# A nanobody against a DapH/DapD/GlmU-related protein

The target was a DapH/DapD/GlmU-related protein from Porphyromonas, or possibly one domain of it. The site consisted mostly of loops, with acidic side chains set among aromatic and other nonpolar ones. All structures here were predicted and all outcomes were computed from the modelled interface, with nothing measured.

Target sequence: MKLLKIETEDGAVIEYRYKDVEQLKRLLPRSLRIKIGSDVELGNYVLIRENVKIGDGCIIGDDVEICSDVKIGNNVQIGAWCTIMDGVRIKDNAYLSPATDVTGE

Starting nanobody, 126 residues: QVQLVESGGGLVQAGDSLRLSCAASGRTDDIKYMAWFRQAPGKEREFVAAIGLSNTSPYYADSVRGRFTISKDNAKNTVNLRMNSLKSEDTAIYYCAARPGLPIRGDDVKTRKTYWGQGTQVTVSS

Numbering runs sequentially along each chain and follows no antibody scheme. At the start, the binder's Y33, A35, F37, A50, A97 and R99 surrounded the target's W81. CDR2 lay against the target's Y45, D62 and D63, while CDR3 reached across its E65, R49 and M85. Every swap was made in the binder, on the running best, which was initially this starting design.

## CDR1, CDR3 and the acidic patch

The first variant combined Y to R at position 33, P to T at position 103 and R to P at position 105. Y33 had rested on the target's W81, and P103 had touched M85 and made a backbone hydrogen bond to R49. R105 had several target partners, including a salt bridge to E50. The variant ranked lower. It could not be placed confidently on the target, so no new contacts could be read and no single swap blamed.

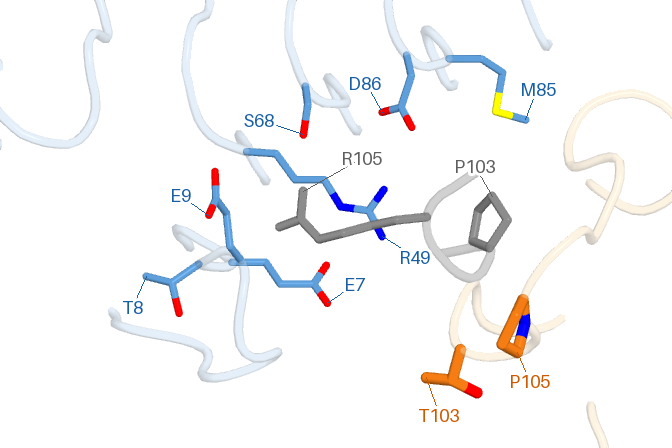
R to P at position 105 and P to T at position 103 near the target's E9, R49 and M85, with the variant laid onto the earlier pose; old side chains are gray, new ones orange and target residues blue. Throughout, dashed lines are the polar contacts of just the one model drawn; a bond that most other predictions lack is treated as absent in the text.

Next came Y to F at position 33, R to I at position 99 and R to Y at position 112. Y33 and R99 had both lain against the target's W81. R99 had also formed salt bridges with the target's D63 and E65, and R112 with E65. The predicted effect was strongly negative, and no reliable pose emerged. Removing two arginines from an acidic patch seemed the likeliest cause, since phenylalanine preserved the ring at 33.

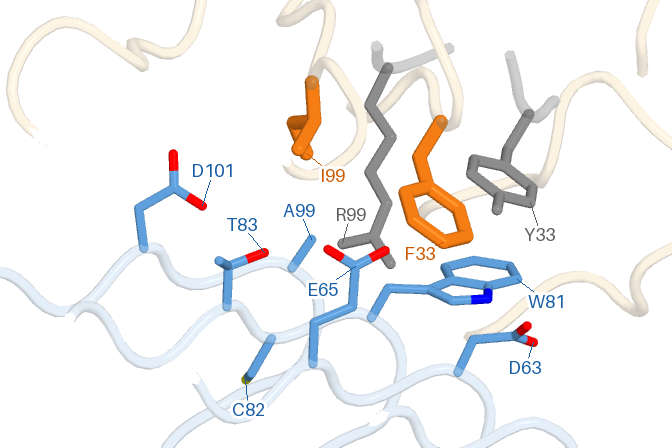
R to I at position 99 and Y to F at position 33, with the target's D63, E65 and W81.

Another variant took Y to R at position 33 with I to R at position 104 and K to R at position 113. Of the old residues, only Y33 had a steady contact, on the target's W81. This one came out ahead in the prediction and became the running best. R33 still lay on W81 and added a salt bridge to the target's D63, though it also approached the like-charged K5. Arginine plausibly suited the spot because it can lie along an indole while pairing with a carboxylate. R104 only grazed the target's R49 and R113 made no steady contact, but the credit could not be divided.

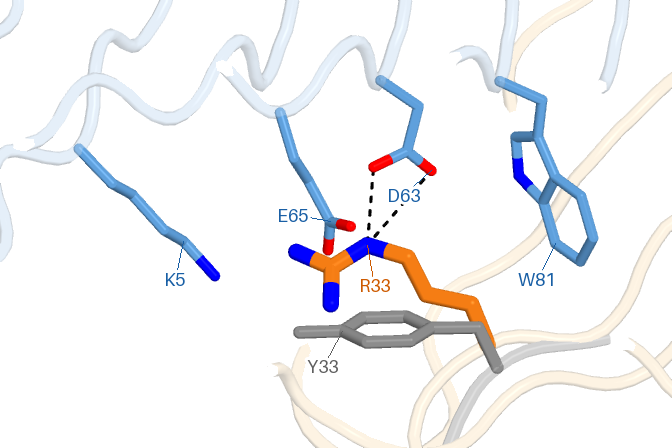
Y to R at position 33, with the target's K5, D63, E65 and W81.

G to L at position 106 put a side chain where the binder had made no steady contact. The swap was predicted to be neutral and was not kept. The leucine settled on the target's C67 and M85, and the binder's R113 took over from R112 as a partner of E65. The added nonpolar contact may have been offset by the rearrangement.

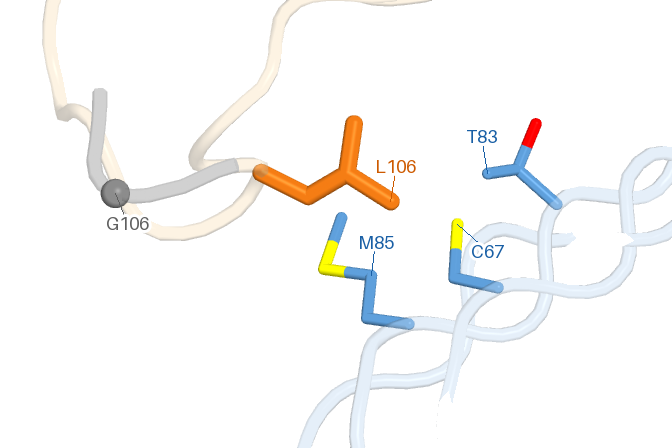
G to L at position 106 near the target's C67, T83 and M85, with the old binder laid onto the new pose.

Then R to P at position 33 came with Y to H at position 59 and R to N at position 112. R33 had paired with the target's D63, Y59 had leaned on Y45, and R112 had bonded to E65 and T83. The variant ranked about level, so the running best stood. P33 stayed on the target's W81, H59 hydrogen-bonded to D63, and the binder's R105 gained a salt bridge to E7. Neither lost arginine appeared indispensable, perhaps because these new bonds compensated.

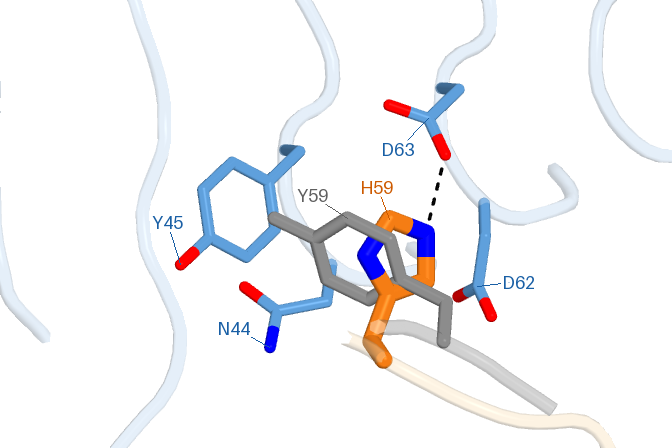
Y to H at position 59, with the target's N44, Y45, D62 and D63.

## CDR2 at the target's Y45, and the loops alongside

S to D at position 57 changed a residue that had only brushed the target's Y45. The variant was superior by the score and was carried forward. D57 rested properly against Y45, while the binder's Y59 gained a hydrogen bond to D62 and its F47 reached W81. No salt bridge appeared, so the benefit probably came from better seating of CDR2 and its surroundings.

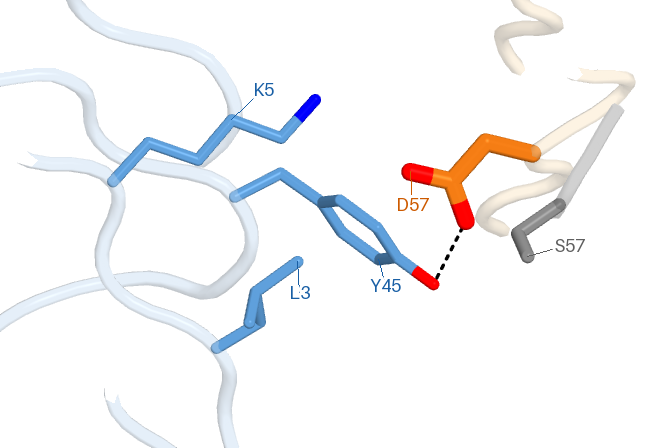
S to D at position 57 near the target's L3, K5 and Y45, with the old binder laid onto the new pose.

Next door, P to M at position 58 replaced another residue in glancing contact with the target's Y45. It ranked lower. Methionine made no more of Y45, and the binder's F47 and T114 lost touch with W81. Proline restricts the backbone and may have been holding the loop in shape.

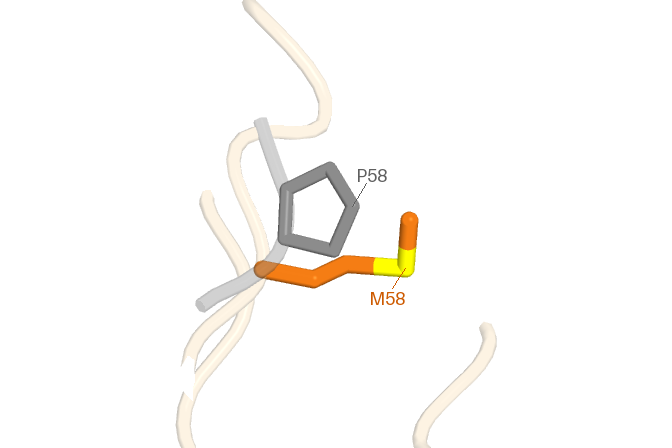
P to M at position 58, with no target residue close enough to be drawn.

The following variant carried T to D at position 56, R to P at position 105 and T to N at position 114. T56 had no steady partner, R105 by then formed salt bridges with the target's E9 and D69, and T114 touched W81. Together the swaps were predicted to be deleterious. D56 found no partner either, N114 stayed on W81, and P105 merely sat against the target's R49. The missing salt bridges were the most plausible cost.

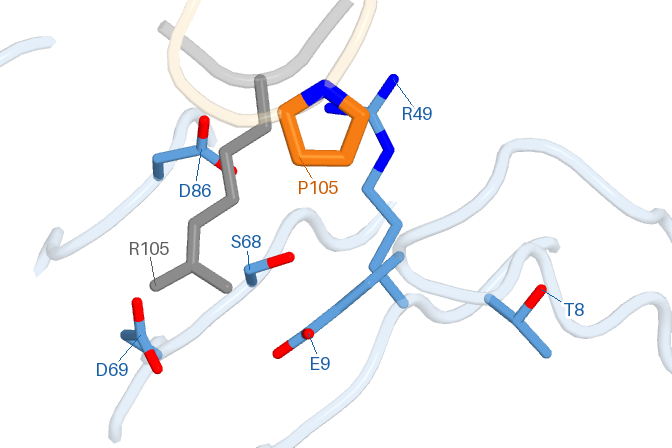
R to P at position 105, with the target's E9, R49, S68 and D69.

P to G at position 58 was paired with V to H at position 109. The proline had skimmed the target's Y45, and the valine had lain on M85. The pair came out behind in the prediction. Neither new residue held a steady contact, and the binder's D57 slipped off Y45 and its F47 off W81. This again suggested a shaping role for P58, although the lost valine contact could also have mattered.

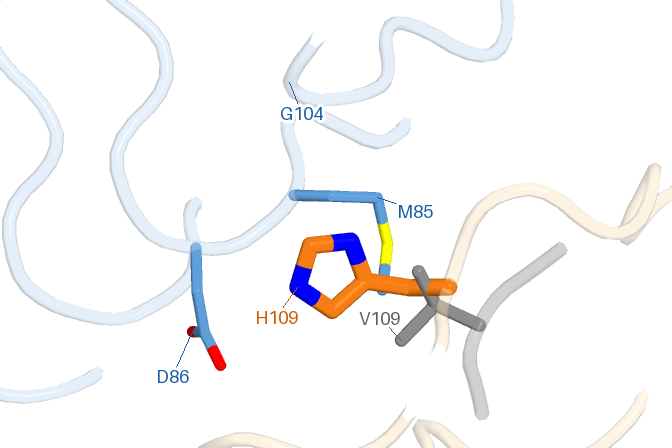
V to H at position 109, with the target's M85, D86 and G104.

## Around the target's W81 and E65

A to L at position 35, D to I at position 57 and R to W at position 99 were made together. A35 had sat against the target's W81 and D57 against Y45. R99 had hydrogen-bonded to the backbone of the target's D63 and W81, besides pairing with D63 and E65. The variant ranked far lower, with no trustworthy pose. Two larger side chains probably crowded W81, and tryptophan could not replace the arginine's charge.

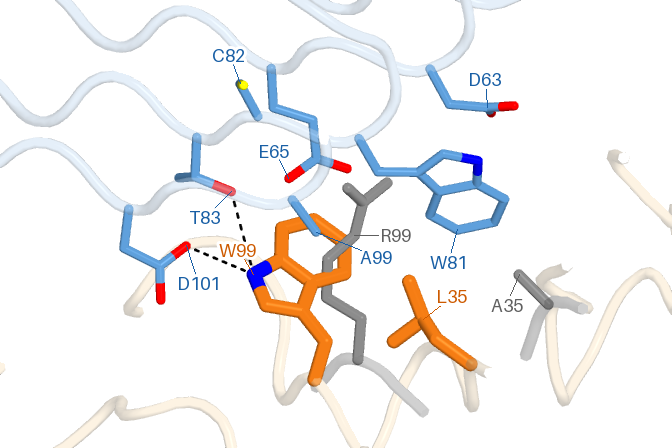
R to W at position 99 and A to L at position 35, with the target's D63, E65 and W81.

R to Y at position 113 altered a residue that had only just reached the target's D101. The predicted effect was negative. Tyrosine touched D101 just as lightly, so the contacts did not explain the result. A positive charge near the target's D101 and E65 may have helped even without a steady bond.

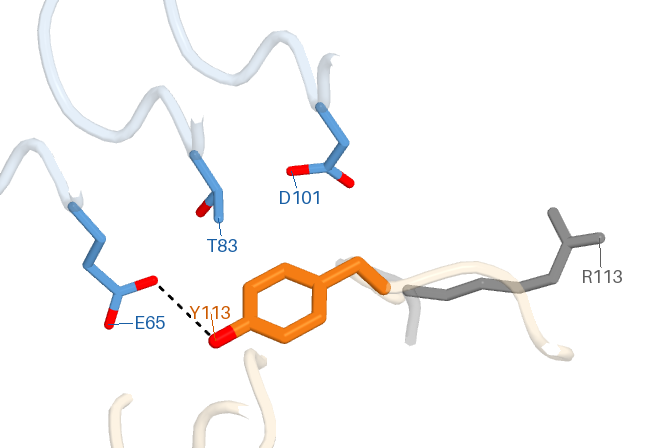
R to Y at position 113, with the target's E65, T83 and D101.

A to G at position 98 removed a methyl group from a residue at the fringe of the target's W81. This variant was inferior by the score, although its contacts looked the same. Glycine may have loosened the base of CDR3 immediately before the binder's R99.

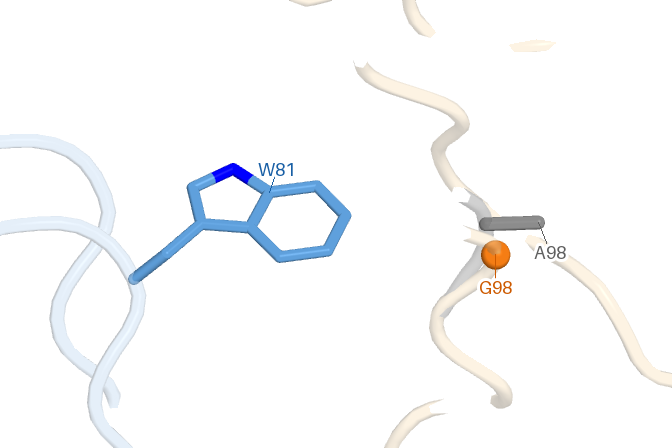
A to G at position 98, with the target's W81.

R to M at position 99 was combined with R to H at position 105. R99 had held the target's D63, E65 and W81, and R105 had paired with E9 and D69. The variant fell far behind in the prediction. M99 only grazed the target's A99, H105 touched E9 without a salt bridge, and the binder's E44 lost its packing on Y95 and P98. Methionine offered length without charge or hydrogen-bond donors, which were probably what this acidic patch required.

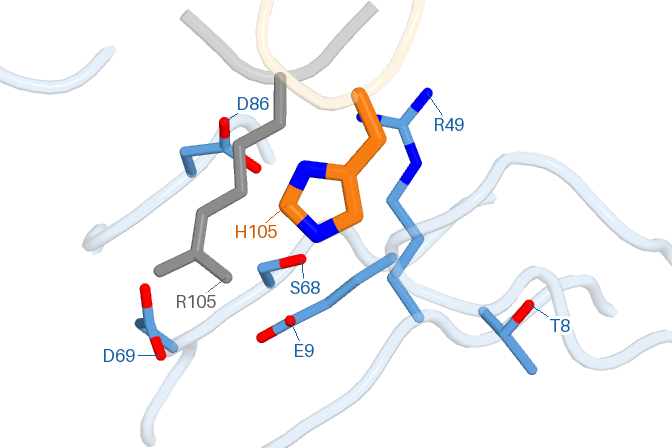
R to H at position 105, with the target's E9, R49, S68 and D69.

Y to E at position 59 came with D to R at position 107. Y59 had lain across the target's N44, Y45 and D62, hydrogen-bonding to D62, while D107 had no steady contact. The variant ranked higher and became the running best. E59 kept those neighbours and hydrogen-bonded to N44, despite sitting near the like-charged D62. The binder's R113 gained the target's T83 and its T114 bonded to W81, though R99 lost its salt bridge to D63. R107 made no steady contact but might have improved the charge balance against an acidic site, so either swap could have been responsible.

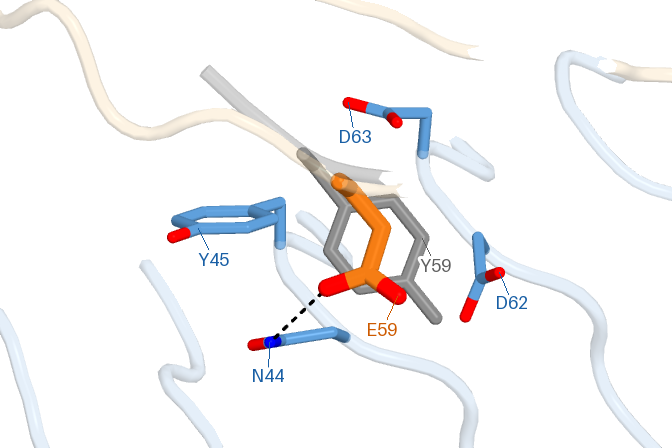
Y to E at position 59, with the target's N44, Y45, D62 and D63.

## The tip of CDR3 and the face opposite W81

One variant made A to E at position 35, L to I at position 102 and R to G at position 113. A35 had abutted the target's W81, L102 had nestled against R49 and C67, and R113 now formed a salt bridge with E65. The prediction was strongly negative and gave no dependable pose. Burying a carboxylate against the indole and deleting a salt bridge were both plausible costs, which obscured the effect of isoleucine.

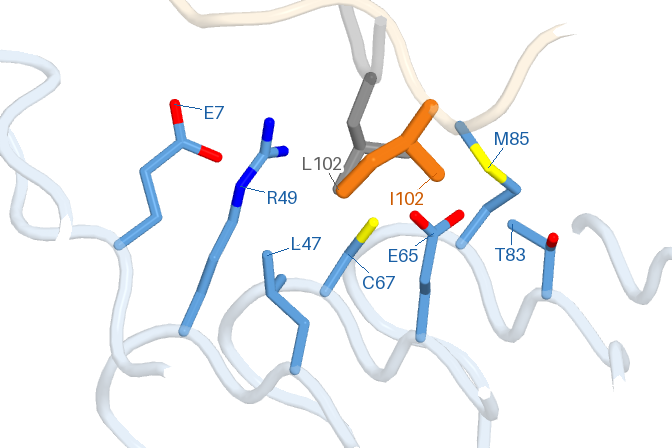
L to I at position 102, with the target's L47, R49, E65 and C67.

A to D at position 35 and L to Y at position 102 disturbed the same contacts, on the target's W81 and on its R49 and C67. The variant was far inferior by the score, and its placement was uncertain. Aspartate probably fitted poorly in the snug nonpolar space at 35, and tyrosine may have been too bulky at 102.

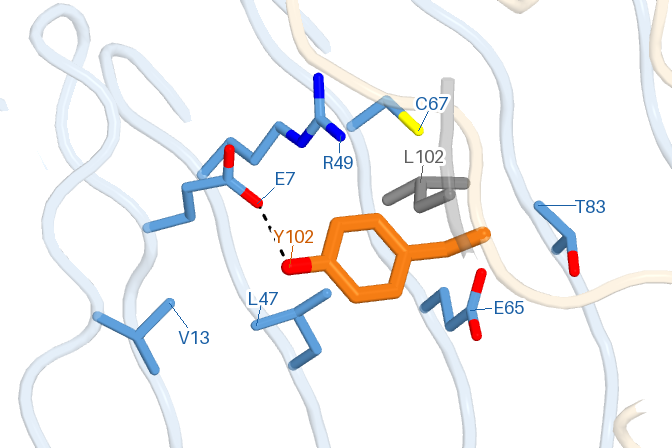
L to Y at position 102, with the target's L47, R49, E65 and C67.

R to Y at position 33 restored the starting residue, alongside L to D at position 102. R33 had lain on the target's W81 and paired with D63, and L102 had covered R49 and C67. The pair was predicted to be strongly deleterious, again without a credible pose. Since the starting design had docked with Y33, suspicion fell mainly on the aspartate, which replaced a nonpolar contact with a charge.

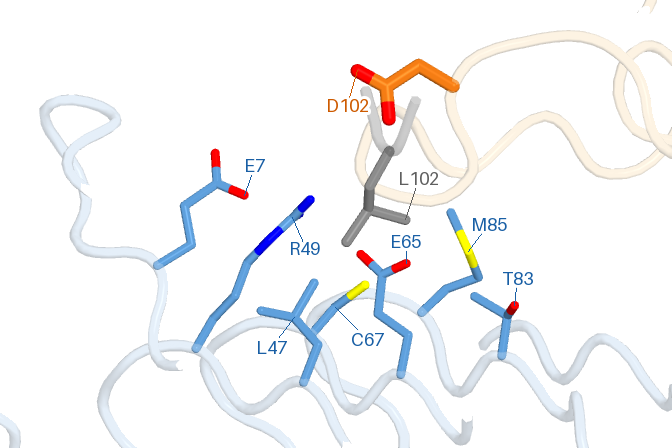
L to D at position 102, with the target's L47, R49, E65 and C67.

M to Y at position 34 was joined by A to D at position 50 and R to H at position 105. M34 and A50 had lightly touched the target's W81, with A50 also near D63, and R105 had paired with D69. The variant ranked far lower. Y34 stayed marginal, while D50 hydrogen-bonded to W81 but sat close to the target's D63. H105 lost the salt bridge, and the binder's T114 lost its bond to W81. Repulsion between the aspartates and the missing arginine probably outweighed the new hydrogen bond.

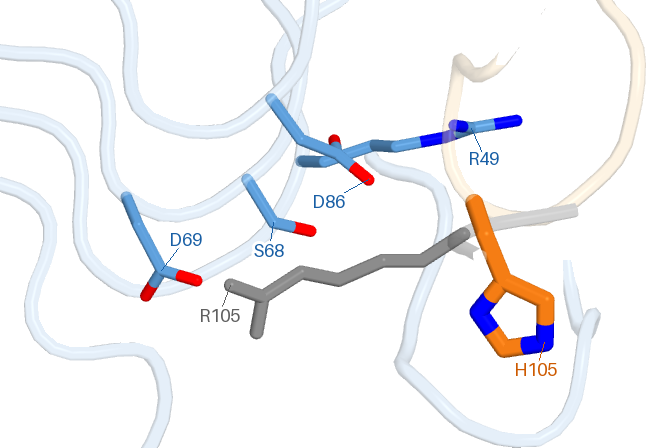
R to H at position 105, with the target's R49, S68, D69 and D86.

## What this target wants from a binder

The best design overall carried R33, D57, E59, R104, R107 and R113 as its changes from the start. It ranked far higher than the starting design, and its interface was predicted with confidence.

Final sequence: QVQLVESGGGLVQAGDSLRLSCAASGRTDDIKRMAWFRQAPGKEREFVAAIGLSNTDPEYADSVRGRFTISKDNAKNTVNLRMNSLKSEDTAIYYCAARPGLPRRGRDVKTRRTYWGQGTQVTVSS

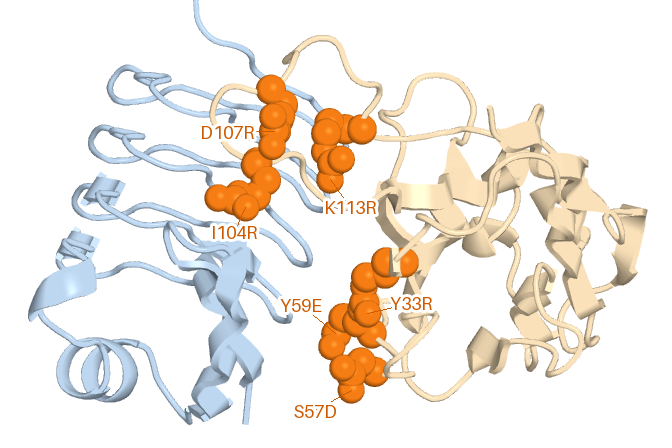
The whole final complex, with the target in pale blue, the binder in pale orange and the side chains that differ from the start as orange spheres.

The predictions favor a binder that encloses the target's W81 and answers the surrounding carboxylates with arginines. In the final model, the binder's R99 lay on W81 and paired with E65, R33 paired with D63, R113 with E65 and R105 with D69. Every variant that replaced R99 ranked far lower, though each carried other swaps, whereas R33 could be lost in one combination without penalty.

They also favor a small residue at binder position 35, alanine at 98 and leucine at 102 against the target's R49 and C67, although only 98 was tested alone. In CDR2, the preferred arrangement was D57 on the target's Y45, proline at 58 and a residue at 59 able to hydrogen-bond along the N44 and D62 edge. The changes to avoid, by these predictions, are bulk or acid at 35, acid at 50 or 102, glycine at 58 or 98, and loss of the positive charge at 99, 105 or 113.